# Nanobody replacements against a Mov34/MPN/PAD-1 family protein

Target, a Mov34/MPN/PAD-1 family protein from Kordiimonas: MARVTIASGLIERLEEHARLWLPKEGCGLLLGNLRGPVTEVVDIAFSGNVTAQDPRKTFEIDPSLIIRLQKEARAGGLQIVGVWHSHPSGVAEPSETDKARSEVAGWVWIITGIQADICTTNAFLVSENDPHSFLPLSDI

Starting nanobody, numbered sequentially along the chain: QVQLQESGGGLVQAGGSLRLSCAASGNISVRNGMGWYRQAPGKEREFVAAILSGGGTYYADSVKGRFTISRDNAKNTVYLQMNSLKPEDTAVYYCASGYFRYWGQGTQVTVSS

All structures and binding changes described here were predicted computationally, and none was measured in the lab.

Trial 1. Arginine in place of Tyr58, in CDR2, gave a predicted gain. The tyrosine had rested against the target's Val50 and Pro63 and hydrogen-bonded to the Val50 backbone, whereas arginine only grazed them. In CDR3, Tyr99 picked up a contact with target Val83, but the contacts did not clearly explain the gain. This variant became the template.

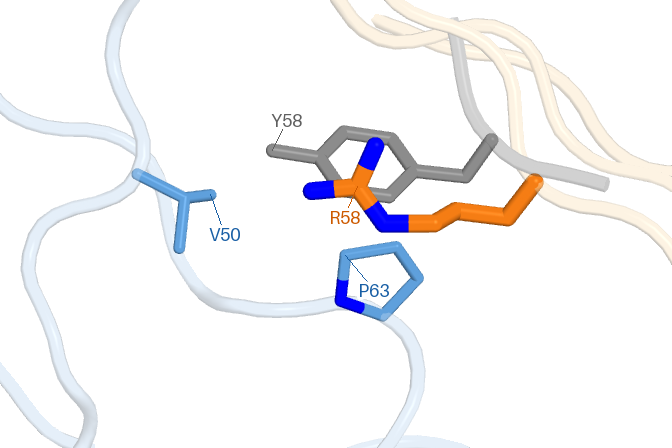
Arginine in place of Tyr58 near target Val50 and Pro63, with the old side chain gray, the new one orange and target residues blue. In every panel, a dashed line is a polar contact in that particular model; a bond that most other predictions lack is treated as absent in the text.

Trial 2. With leucine in place of Ile28 in CDR1 and tyrosine in place of Ser53 in CDR2, predicted binding was weaker. Leu28 sat more closely against target Glu103. Tyr53 reached target Arg101 and kept the backbone hydrogen bond to target Glu60, but lost the one made by serine's hydroxyl. That loss may have mattered, although the replacements were not tested separately. Neither was kept.

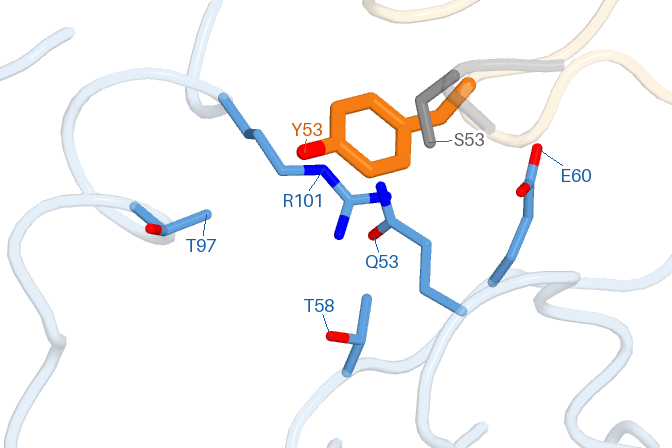
Tyrosine in place of Ser53, with target Glu60, Thr97 and Arg101.

Trial 3. Lysine in place of Ser53, together with arginine in place of Ser97 in CDR3, brought a large predicted loss. Ser53 had hydrogen-bonded to target Glu60, and Ser97 had lain at the edge of target Glu103. Positive charges might seem suited to these glutamates, but the variant could not be placed reliably on the target. The long side chains may have lacked room, and the template stayed unchanged.

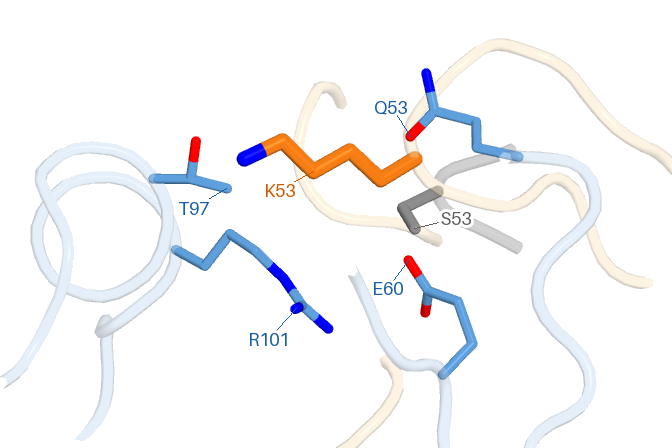
Lysine in place of Ser53, with target Gln53, Glu60 and Arg101.

Trial 4. Histidine in place of Tyr99 was expected to hurt. The tyrosine had nestled among the target's Leu29, Ile61, Ile66, Val83 and Trp107, with its backbone hydrogen-bonded to Gln70. No dependable binding arrangement emerged for histidine, whose smaller, more polar ring probably suited this hydrophobic pocket less well. Tyr99 was retained.

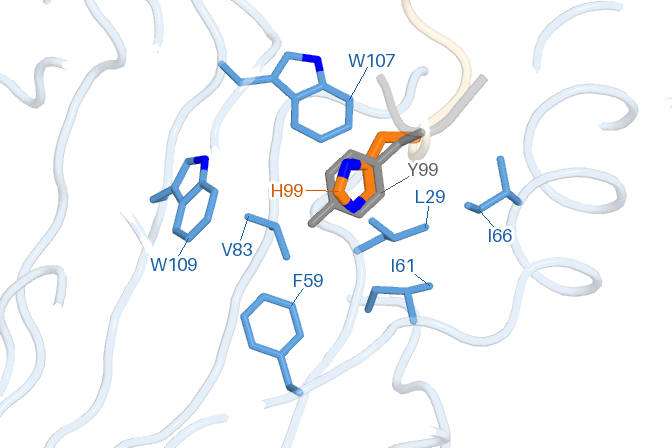
Histidine in place of Tyr99, with target Leu29, Ile61, Ile66, Val83 and Trp107.

Trial 5. Tryptophan in place of Asn32 in CDR1 and glutamine in place of the binder's Arg101 in CDR3 made predicted binding stronger. Trp32 gave up asparagine's hydrogen bond to target Glu103, kept the one to the Ala100 backbone, and lay against the target's Ala100 and Arg101. Gln101 touched target Val104 and Trp107, as arginine had, while the binder's Ala50 and Arg58 closed onto target Pro63. Either the broad indole ring or the removal of charge beside hydrophobic residues could have helped. Both replacements entered the template.

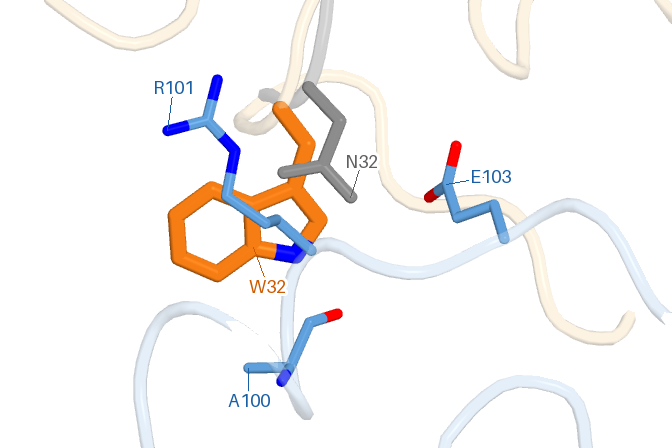
Tryptophan in place of Asn32, with target Ala100, Arg101 and Glu103.

Trial 6. Arginine in place of both Ser97 and Phe100 in CDR3 was expected to hurt greatly. Phe100 had covered target Pro63 and Ile66 and made a backbone hydrogen bond to Gln70, while Ser97 had only brushed target Glu103. The variant's position on the target was uncertain. A charge on that nonpolar helix face was a plausible cause, but Arg97 had also featured in the large predicted loss of trial 3. The pair was dropped.

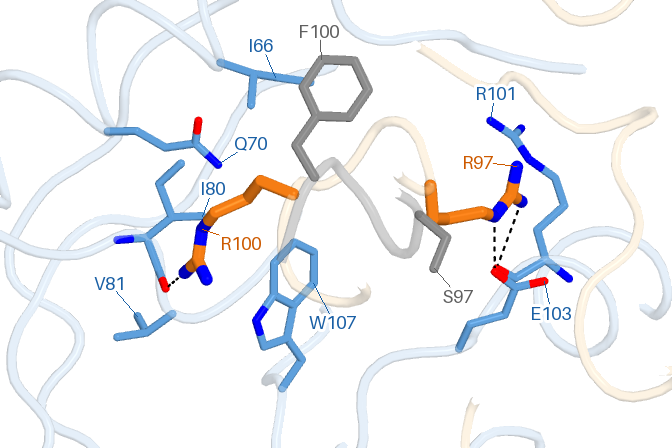
Arginines in place of Phe100 and Ser97, with target Ile66, Gln70, Glu103 and Trp107.

Trial 7. Alanine in place of Gly54 in CDR2 left predicted binding about the same. Glycine had made only glancing contact with the target's Ala52, Gln53 and Glu60, and the added methyl group settled against the first two. Extra contact at this loop apparently offered little, so the template kept glycine.

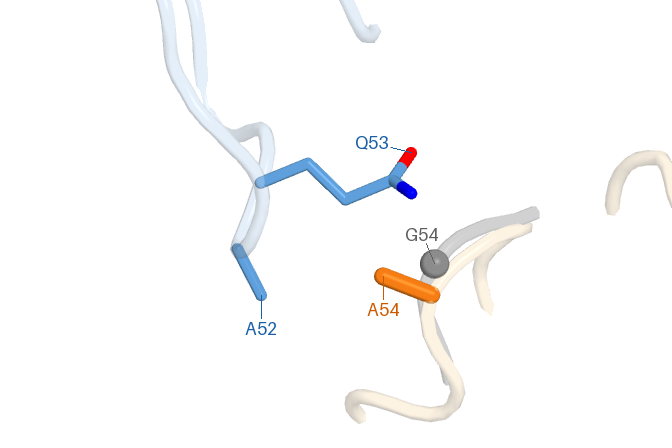
Alanine in place of Gly54, with target Ala52 and Gln53.

Trial 8. Glutamine in place of Tyr99 and tryptophan in place of Gln101 left predicted binding much weaker. Tyr99 had occupied the pocket of target Ile61, Ile66, Val83 and Trp107, with Gln101 alongside on target Val104 and Trp107. The variant had no trustworthy placement. Putting a polar amide in the pocket was the likelier problem, given trial 4, though tryptophan's bulk may have contributed. Neither was carried forward.

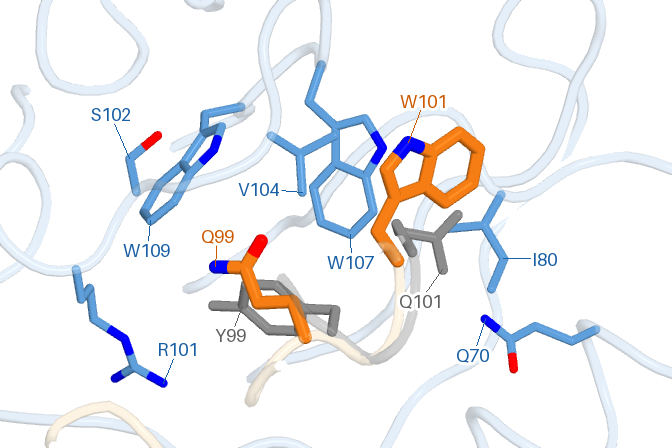
Glutamine in place of Tyr99 and tryptophan in place of Gln101, with target Gln70, Val104 and Trp107.

Trial 9. Leucine in place of both Gly33 in CDR1 and Gln101 produced a large predicted gain. Gly33 had made no consistent contact, whereas Leu33 reached target Pro63, from which Arg58 withdrew. Leu101 kept the contacts with target Val104 and Trp107, now through a nonpolar side chain. Tyr99 also regained its contact with target Leu29 and its backbone hydrogen bond to Gln70. Better hydrophobic coverage probably accounted for the gain, though neither leucine could be credited alone. Both joined the template.

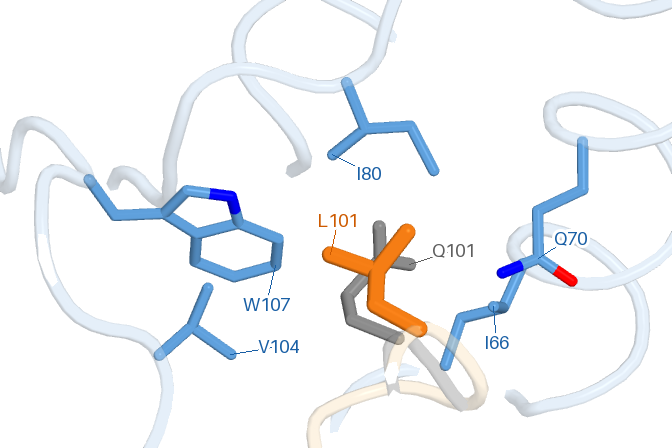
Leucine in place of Gln101, with target Ile66, Val104 and Trp107.

Trial 10. A large predicted loss followed glutamine in place of both Leu52 in CDR2 and Tyr99. Leu52 had lain across target Glu60 and Pro63, and Tyr99 had filled the hydrophobic pocket. With polar amides at both sites, no convincing complex was obtained. The result echoed trial 8, which also carried Gln99, and left the effect of Gln52 unresolved. The template stood.

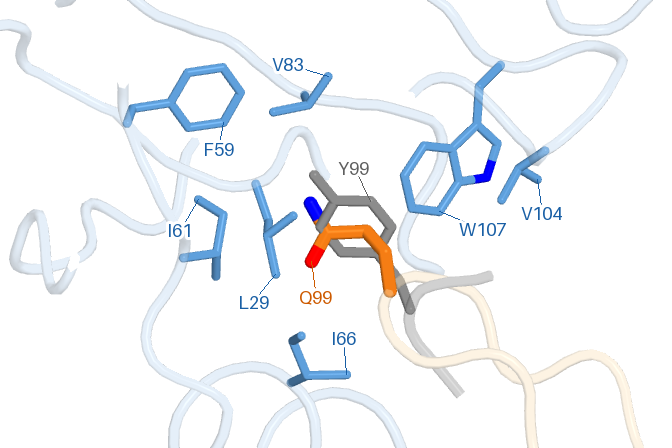
Glutamine in place of Tyr99, laid onto the template's pose, with target Leu29, Ile61, Ile66 and Trp107.

Trial 11. With phenylalanine in place of Tyr99 and lysine in place of Phe100, predicted binding was far weaker. The original rings had together covered target Leu29, Ile61, Pro63, Ile66, Ile67 and Trp107, and the variant could not be positioned with confidence. Phe99 removed only a hydroxyl, so the charged Lys100 was the more likely culprit, consistent with trial 6. Whether phenylalanine alone could serve at position 99 remained open, and both were discarded.

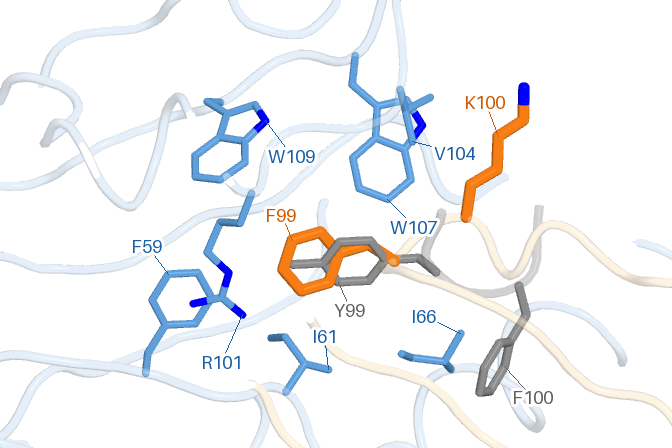
Phenylalanine in place of Tyr99 and lysine in place of Phe100, with target Ile61, Ile66 and Trp107.

Trial 12. Tryptophan in place of Leu52 and lysine in place of Ser53 were expected to hurt substantially. Trp52 kept leucine's contacts, reached target Val50 and hydrogen-bonded to Glu60, but Lys53 lost serine's hydrogen bonds to that glutamate. CDR1 also shifted. Trp32 gained new contacts but lost its bond to the target's Ala100 backbone, Asn27 left target Pro131, and Ser29 released target Glu103. The bulkier CDR2 seemed to have disturbed the neighboring loop, and it was not adopted.

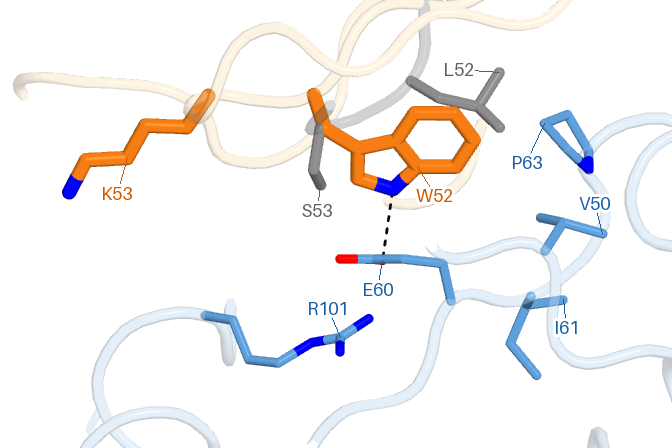
Tryptophan in place of Leu52 and lysine in place of Ser53, with target Val50, Glu60 and Pro63.

Trial 13. Glycine in place of Ser29 in CDR1 and tyrosine in place of Phe100 led to a large predicted loss. Gly29 lost the backbone hydrogen bond to target Glu103, although Gly98 formed one, and Trp32 lost its bond to the target's Ala100 backbone. Tyr100 held onto target Ile66, Ile67 and Gln70 but left Pro63. A looser CDR1 or a hydroxyl on the nonpolar helix face could each have been responsible. The template was unchanged.

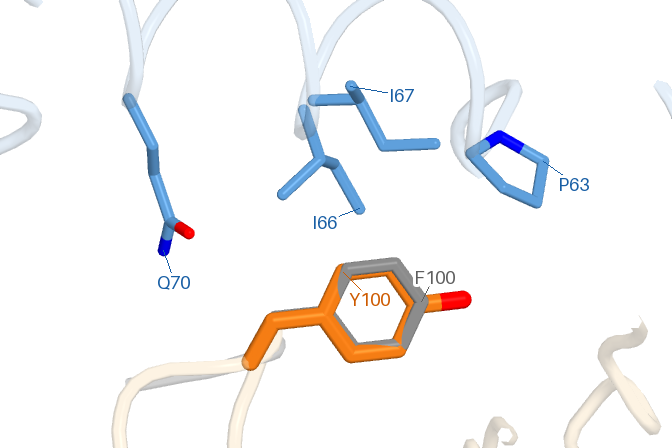
Tyrosine in place of Phe100, with target Pro63, Ile66, Ile67 and Gln70.

Trial 14. Isoleucine in place of Ser29 and arginine in place of Gly54 weakened predicted binding. Arg54 reached the target's Ala52 and hydrogen-bonded to Gln53, while Ile29 lost the backbone bond to target Glu103 and made no lasting contact. Since that bond also disappeared in trial 13, serine may have helped set the loop's shape. Neither replacement was kept.

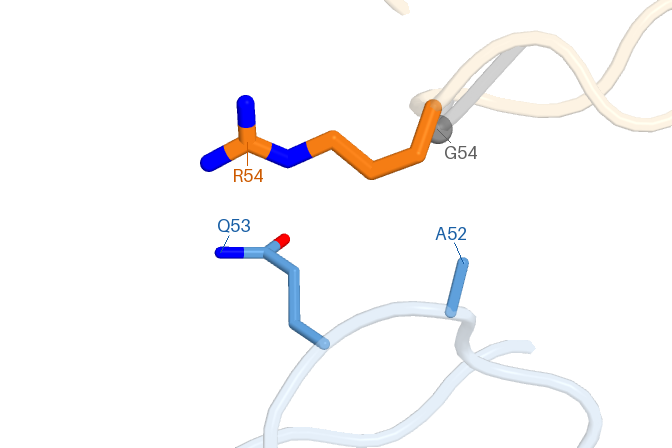
Arginine in place of Gly54, with target Ala52 and Gln53.

Trial 15. Leucine in place of Ile28 and phenylalanine in place of Leu52 made predicted binding much weaker. Leu28 touched target Glu103 as isoleucine had. Phe52 added target Val50 to the Glu60 and Pro63 contacts, and Arg58 formed a salt bridge with target Asp62, but Leu33 lost Pro63. The ring may have crowded Leu33 out, although Leu28 had also accompanied the predicted loss in trial 2. Both were set aside.

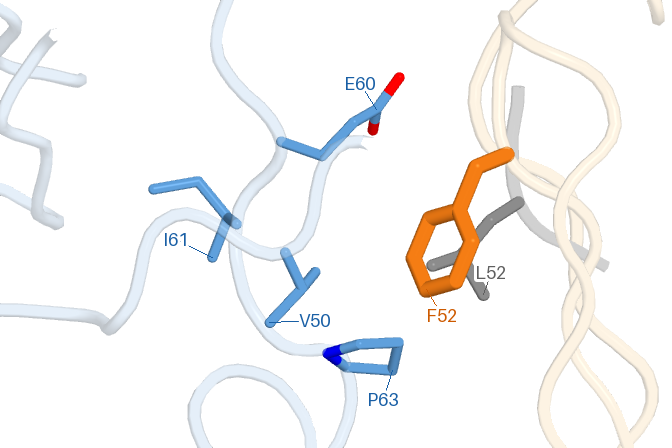
Phenylalanine in place of Leu52, with target Val50, Glu60 and Pro63.

The best design was the template from trial 9, carrying Trp32, Leu33, Arg58 and Leu101. Its interface was modelled with confidence, and its predicted binding was far stronger than that of the starting nanobody.

Final sequence: QVQLQESGGGLVQAGGSLRLSCAASGNISVRWLMGWYRQAPGKEREFVAAILSGGGTRYADSVKGRFTISRDNAKNTVYLQMNSLKPEDTAVYYCASGYFLYWGQGTQVTVSS

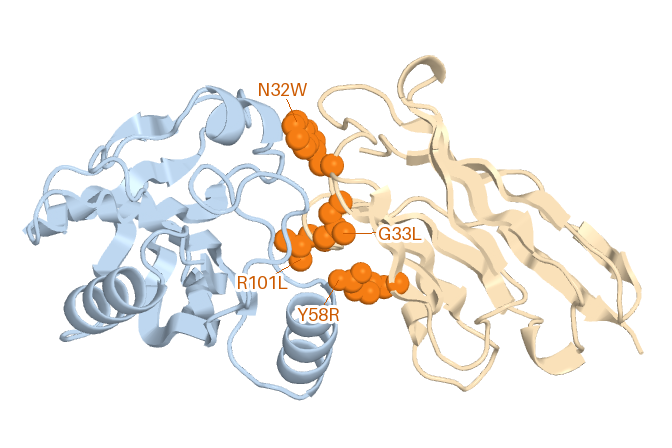
The final complex, with the target pale blue, the binder pale orange and the side chains that differ from the start as orange spheres.

Overall, the predictions favored a hydrophobic CDR3: Tyr99 in the pocket of target Leu29, Ile61, Ile66 and Trp107, Phe100 on target Pro63, Ile66 and Ile67, and Leu101 on target Val104 and Trp107. Around it they favored Trp32 against the target's Ala100 and Arg101, with Leu33 and Leu52 sharing target Pro63. Small serines at binder positions 29 and 53 supplied hydrogen bonds to target Glu103 and Glu60. Arginine was preferred to tyrosine at position 58 for unclear reasons, and added contacts at position 54 brought no evident benefit.

The predictions argued against more polar residues at position 99, positive charges at 53, 97 and 100, aromatic rings at 52, and replacing either serine. Only histidine at position 99 was tested alone among these, so the other cautions rested on paired replacements.